# Mutating a minibinder against a CopG family transcriptional regulator

The target is a CopG family transcriptional regulator from Pseudomonadota.

Target sequence: MATDDKRKSGGGKLSRSETVTVRLDPKLRYLAELAARKQRRTLSSYIEWAIEESLNAVVIEEDKIFDGKNNLSVAGAASSLWDVDEPDRFVKLAIRYSDMLTHEEQILWKLIRENGLLWHGKYSNNTSGEWVWRVEEESLNVEYLREYWEAFKAVANGKAKKDTLPTWFKNPPAF

Starting binder: LEELKGMTKVEILEHFGLHAEFDPETGEYRISYETQRRLLKALGYTDEEIDAQLARNRAKYSADDNNQ

Backbone model:
């Protein structure tokens, strides 16, 4: 039995294929075996192909304007969602589809979103002197997020105190 | 300031009875100039230090609009 070895080993940028163990209904496994033989490929290769094909059918963003004519699939969103670096990948998902986050991921996102050191800000170019920052990819100091990534996760999981996170108000804050 | 360690900017503002406006449609946080001053006063800075810091910040970050 192959184990699911998806533990992140220090931001593995060169991750290759990963092994996943699944339980399949006996009838389904048998028919998939026959289909794989018909396509002249292994069962594992057939399963990977079938998953890839199915991503075109799973809607991640509904087209509310044209009654579903322009729905976006998971496959269609791949270039906007994928990154080899886990911190970057998480933020891409959280900014675009925060409703897809699990409860634990919502806690993590709140810590990141509200941390003032991670987000570039500026004055609004008016005489009021209003300070603004946007939670968007262009505003993210991704290097700091990567540096503190394990700390953010540990705090979100209750395994570390918040004082291990970067502090916004170092000497003195930009505003 | 040890009691503030680990707090987010939003949490620190709330600790002193202040508020950042958040627009969930745009993802934008906004802090008025008055709120900026009140926070820096609560953190222990003098009016002179605050005036100098905010003047430097306005020069640096407003003039740098197209430099992300």
């Amino acid at each position: 039995m192959a184990t699911d070895d998806k533990r992140k080993s220090g931001g593995g940028k060169l991750s290759r294929s990963e092994t996943v163990t699944v339980r399949l209904d006996p009838k389904l496994r048998y028919l998939a075996e026959l289909a794989a033989r018909k396509q002249r490929r292994t069962l594992s290769s057939y399963i990977e192909w079938a998953i890839e094909e199915s991503l075109n059918a799973v809607v991640i963003e509904e087209d509310k304007i044209f009654d579903g004519k322009n729905n976006l699939s998971v496959a269609g969103a791949a270039s906007s969602l994928w990154d080899v670096d886990e911190p970057d990948r998480f933020v891409k998902l959280a900014i675009r589809y925060s409703d897809m986050l699990t409860h634990e991921e919502q806690i993590l996102w709140k810590l990141i979103r509200e941390n003032g050191l991670l987000w570039h800000g500026k004055y609004s170019n008016n005489t009021s002197g209003e300070w603004v920052w946007r939670v968007e990819e262009e505003s993210l100091n991704v290097e700091y997020l990567r540096e503190y990534w394990e700390a953010f996760k540990a705090v979100a999981n209750g395994k570390a105190k918040k004082d291990t996170l970067p502090t916004w108000f170092k000497n003195p804050p930009a505003f | 300031l040890e009691e503030l360690k680990g707090m987010t900017k939003v949490e620190i503002l709330e600790h002193f009875g202040l508020h950042a406006e958040f627009d969930p449609e745009t993802g934008e946080y906004r802090i008025s100039y008055e709120t900026q001053r009140r926070l820096l006063k609560a953190l222990g800075y003098t009016d002179e230090e605050i005036d100098a810091q905010l003047a430097r910040n306005r020069a640096k970050y407003s003039a740098d609009d197209n430099n992300q």

All structures and effects described here come from computation, not from experiment.

## Step 1: R30Y/Q53M

R30Y/Q53M is predicted to weaken binding, so the starting binder remains the baseline. Arg30, on the binder's second strand, lies against the target's Val132 and forms a salt bridge with Glu130, while Gln53 in the third helix rests on target Pro172. Tyrosine cannot supply that charge, but the mutant has no reliable pose, and neither mutation can be singled out.

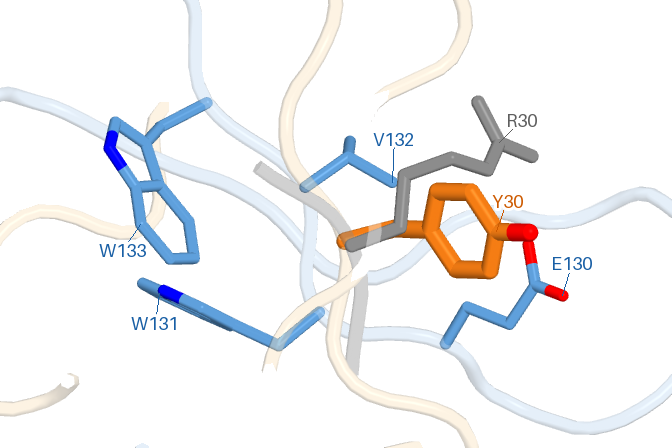
R30Y near target Glu130 and Val132, with the old side chain in gray, the new one in orange and target residues in blue. These views use one predicted model apiece and draw its polar contacts as dashes; some don't hold up in repeat predictions, and the text doesn't count them.

## Step 2: G27N

With G27N, computed binding goes up, and this becomes the baseline. Asparagine keeps glycine's backbone hydrogen bond to target Val135. Elsewhere, binder Ile31 gains packing against target Trp131, and Arg30 loses its salt bridge. Replacing a flexible glycine may steady the binder's second strand, though the contacts at position 27 show no difference.

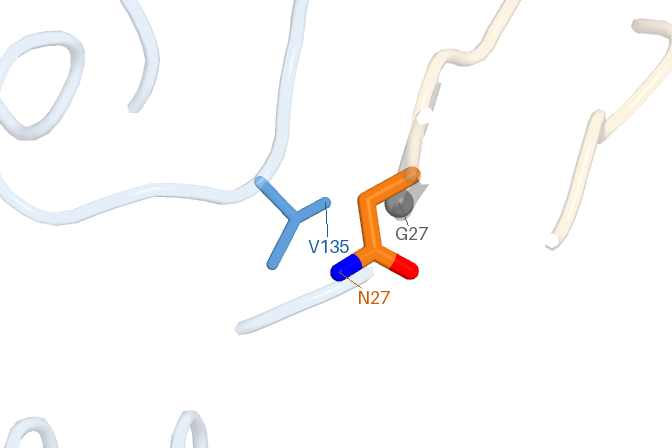
G27N beside target Val135.

## Step 3: K5R/G6Y

K5R/G6Y is expected to hurt and is dropped. In the binder's opening loop, Lys5 leans on target Asp163, which Arg5 only grazes. Tyr6 takes up that contact, where glycine hardly reached the target. A bulky ring may suit this loop poorly, but the two effects cannot be separated.

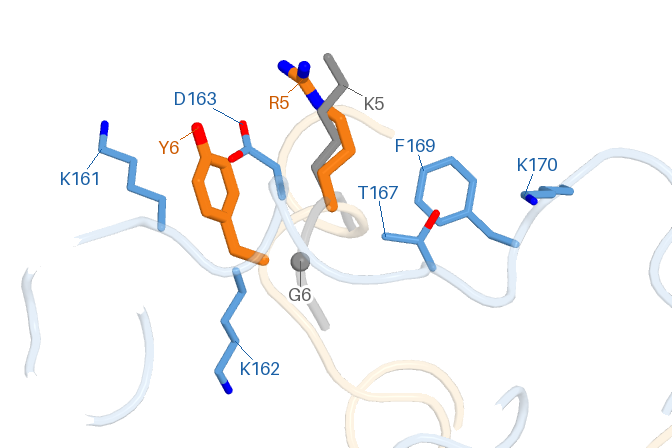
K5R/G6Y near target Lys162, Asp163, Thr167 and Phe169.

## Step 4: E28D

E28D leaves predicted binding about the same, and the baseline keeps Glu28. Either acid on this strand lies against the target's Val132 and forms a salt bridge with its Arg134, so side-chain length seems to matter little.

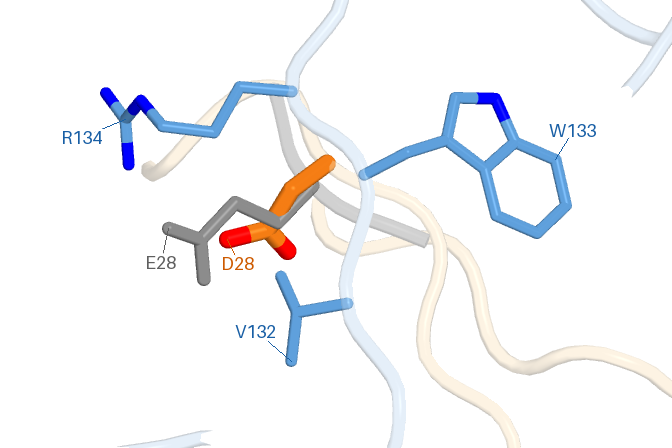
E28D next to target Val132 and Arg134.

## Step 5: N27D/I31Y

The N27D/I31Y mutant is predicted to bind much worse and is discarded. Asp27 retains the backbone bond to target Val135. Tyr31, like isoleucine, bonds to the backbone of target Trp131 and sits among Trp131, Trp133 and Phe175. These unchanged contacts do not explain the drop. Tyrosine might crowd the aromatic cluster, or the new charge might be unfavorable.

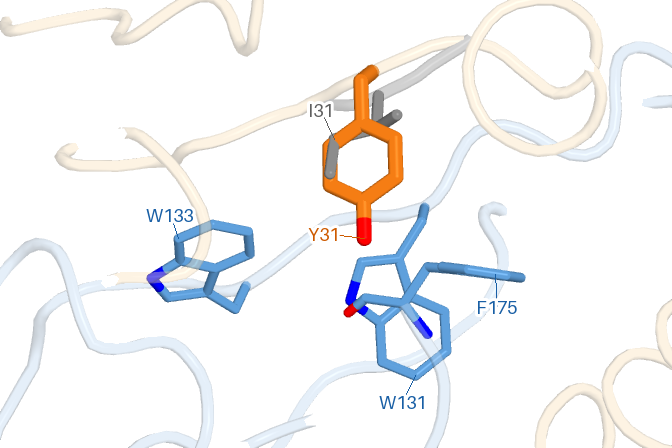
I31Y among target Trp131, Trp133 and Phe175.

## Step 6: Y29I

Y29I makes computed binding go down, so Tyr29 stays. This strand tyrosine hydrogen-bonds to target Arg113 and lies against Arg113, Trp133 and Val135. Isoleucine keeps only the packing and backbone bond with Trp133. Binder Phe22 picks up Arg113 and Val135, but apparently cannot replace a long ring with a polar tip.

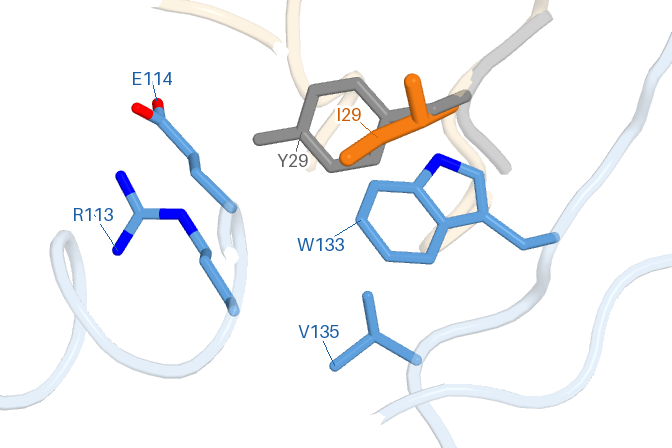
Y29I with target Arg113, Trp133 and Val135.

## Step 7: V10K/A63W

For V10K/A63W, predicted binding is much weaker, and neither is kept. Val10 in the first helix touches target Glu114. Lysine adds a salt bridge there but also approaches the positive target Lys110. In the third helix, Ala63 has no lasting contact, whereas tryptophan reaches target Lys122, Asn125 and Arg134 and hydrogen-bonds through its backbone to Tyr123 and Asn125. Charge repulsion or the cost of fitting a large ring could outweigh those gains.

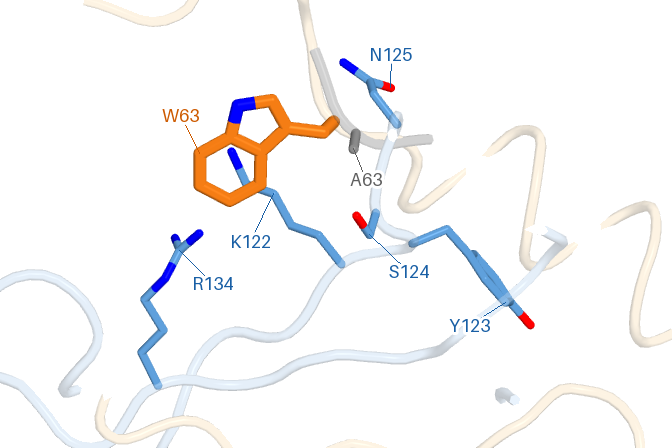
A63W near target Lys122, Tyr123, Asn125 and Arg134.

## Step 8: E11K

E11K is predicted to weaken binding and is set aside. Glu11 in the first helix forms a salt bridge with target Lys162, despite lying near the like-charged target Glu114. Lysine gives up that bridge and merely brushes Glu114, which suggests the bridge is worth more than the repulsion costs.

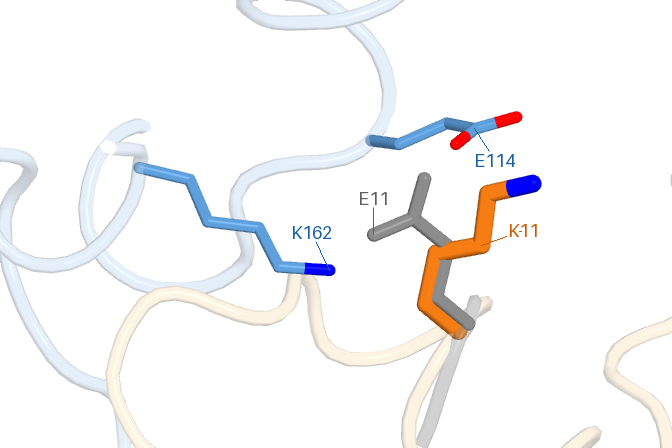
E11K with target Glu114 and Lys162.

## Step 9: E28F/D64E

With E28F/D64E, computed binding goes down, leaving the baseline as it is. Phe28 still covers target Val132 and Arg134 but cannot form the salt bridge. Glu64 only skims target Lys122, where Asp64 had no stable contact, and binder Lys5 slips off target Asp163. The lost bridge is a plausible cause, consistent with aspartate being tolerated at 28, though the pair leaves this unproven.

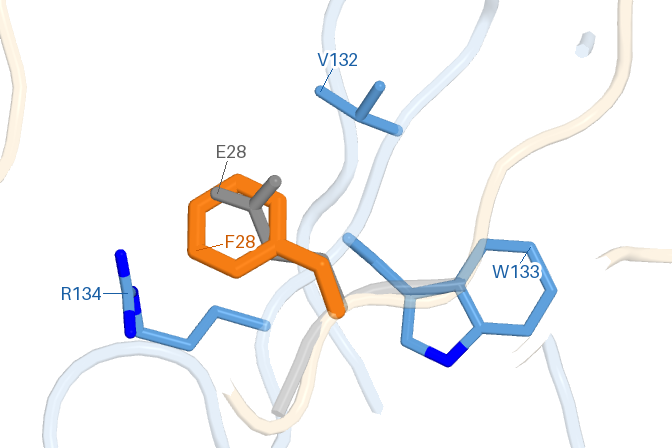
E28F against target Val132 and Arg134.

## Step 10: N66D

N66D has essentially no effect on computed binding and is not carried forward. Neither side chain, near the end of the third helix, holds on to the target. New contacts elsewhere, including binder Arg58 with target Asn126, bring no net benefit.

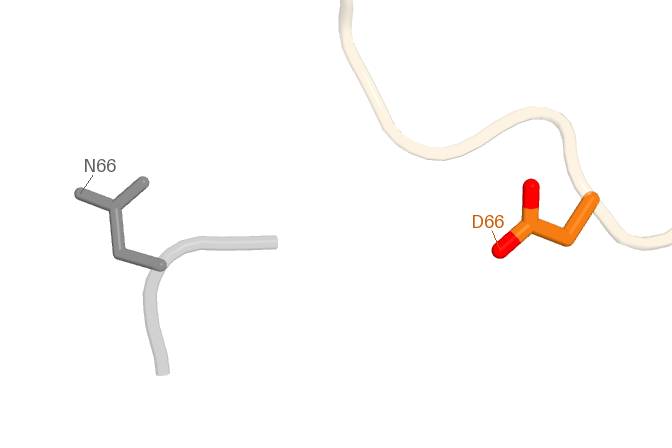
N66D with the old binder overlaid on the new pose, and no target residue close enough to draw.

## Step 11: G6A

G6A is expected to hurt, so glycine stays. Alanine presses on target Lys162 and Asp163, which glycine hardly touches, but binder Lys5 loses target Asp163 and binder Leu40 loses target Phe175. Together with step 3, this suggests the loop sits best without a side chain at position 6.

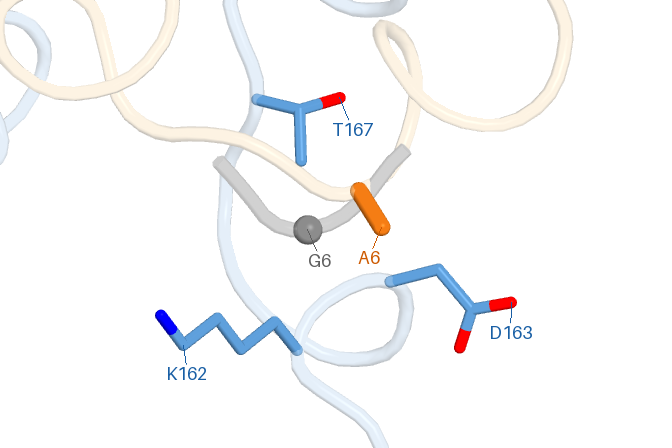
G6A near target Lys162, Asp163 and Thr167.

## Step 12: Q36H

Q36H is predicted to weaken binding sharply and is rejected. From the second helix, Gln36 hydrogen-bonds to the backbone of target Gly129 and rests against Phe175. The histidine mutant cannot be placed with confidence. Its shorter, stiffer side chain may be unable to do both jobs.

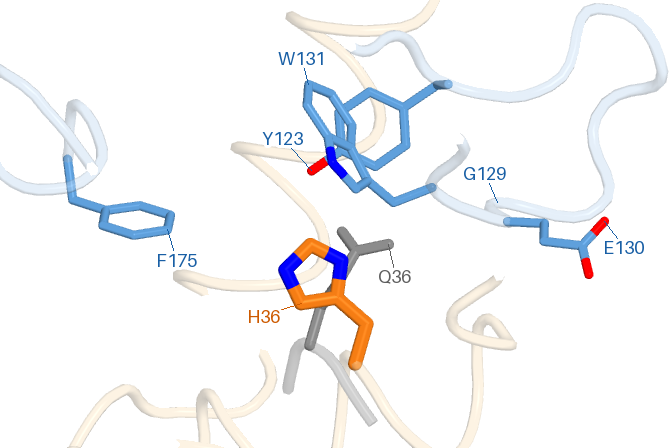
Q36H near target Gly129, Trp131 and Phe175.

## Step 13: L1M/K9L

L1M/K9L is predicted to strengthen binding, and both mutations join the baseline. Residue 1 only grazes target Phe169 either way. In the first helix, Lys9 lies against target Gly116, Trp133 and Trp168 and hydrogen-bonds to the backbone of Phe175. Leucine keeps just Gly116 and Trp133, and binder Tyr33 loses target Gly129. A nonpolar side chain may suit this aromatic surface better than a charged one, although K9L is never tested alone.

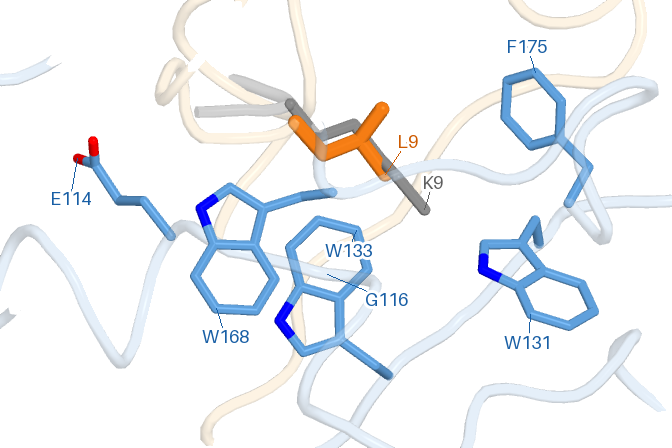
K9L beside target Gly116, Trp133, Trp168 and Phe175.

## Step 14: V10E

V10E sends computed binding far down, and valine stays. In this baseline, Val10 has a backbone hydrogen bond to target Glu114 and packs against Glu114 and Trp133. Glutamate loses that bond and Trp133, reaching target Asn115 and the Gly116 backbone instead. Binder Thr8 also loses target Leu111 and Asn115. Since lysine here was also part of a poor result, the site probably prefers a compact, nonpolar residue to either charge.

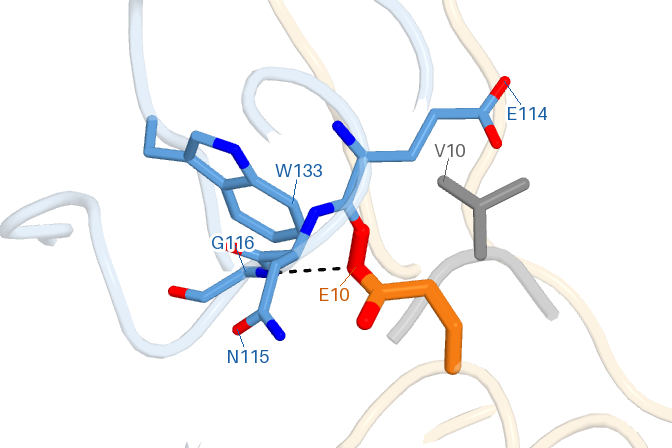
V10E with target Glu114, Asn115, Gly116 and Trp133.

## Step 15: Y29L/R30L

Y29L/R30L is predicted to bind far worse and is not adopted. It removes the tyrosine spanning target Arg113, Glu114, Trp133 and Val135, plus the arginine lying over target Glu130 and Val132. No dependable pose emerges. Losing Tyr29 probably contributes, given step 6, but R30L may too.

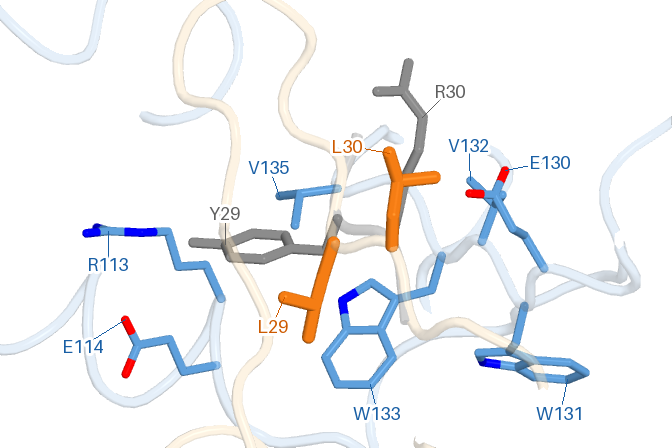
Y29L/R30L near target Arg113, Glu130, Val132 and Trp133.

## Step 16: N27G

Under N27G, predicted binding is much weaker, so Asn27 is retained. The backbone bond to target Val135 survives, and binder Gln53 even gains a hydrogen bond to the target Phe175 backbone. The contacts again offer no explanation, but the reversal agrees with step 2 and may reflect glycine's flexibility.

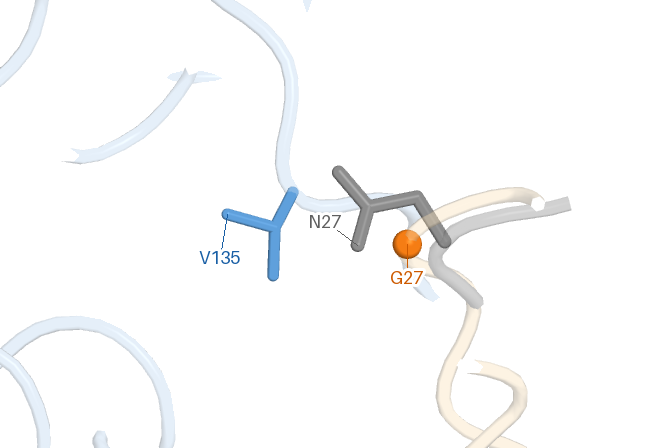
N27G beside target Val135.

## Step 17: L54F/Y61Q

L54F/Y61Q is expected to help and becomes the baseline. Both sit in the third helix. Leu54 only brushes target Tyr123, while phenylalanine packs against target Phe175. Tyr61 lies on target Tyr123 and Trp131, whereas glutamine touches Lys122 and Tyr123 and hydrogen-bonds to the Tyr123 backbone. Binder Gln53 also gains a bond to the target Phe175 backbone. Aromatic packing and the new hydrogen bonds could each contribute.

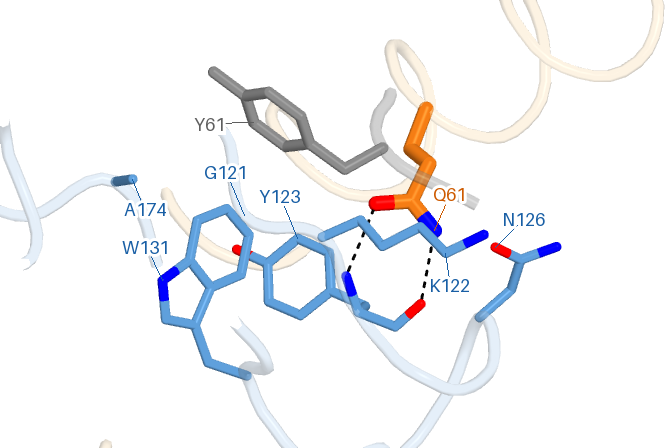
Y61Q near target Lys122, Tyr123 and Trp131.

## The final design

The best design carries L1M/K9L/G27N/L54F/Y61Q. It is predicted to bind far better than the starting binder, with a confidently modelled interface.

Final binder: MEELKGMTLVEILEHFGLHAEFDPETNEYRISYETQRRLLKALGYTDEEIDAQFARNRAKQSADDNNQ

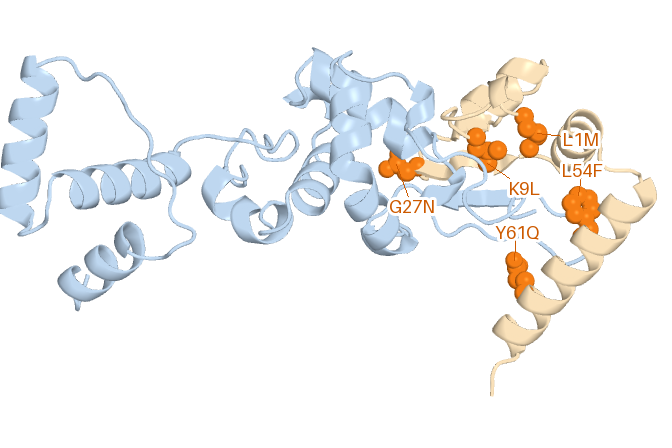
The final complex, with the target in pale blue, the binder in pale orange and the changed side chains as orange spheres.

## What this target wants

The predictions favor a binder strand, residues 27 to 31, paired backbone to backbone with target Trp131, Trp133 and Val135. Along it they favor asparagine over glycine at 27, an acid at 28 facing target Arg134, and tyrosine at 29 reaching target Arg113. Arg30 and Ile31 are best kept, though they were only replaced in double mutants.

In the first helix, the preferred pattern is nonpolar Leu9 and Val10 against target Trp133, and acidic Glu11 toward target Lys162. In the second, Gln36 links the target's Gly129 backbone with its Phe175. In the third, Phe54 on target Phe175 and Gln61 at target Tyr123 are favored as a pair.

The predictions argue against a side chain at 6, a charge at 10, lysine at 11, an aliphatic residue at 29 and histidine at 36. Extra contacts, such as those of Ala6 or Trp63, do not by themselves mean stronger predicted binding.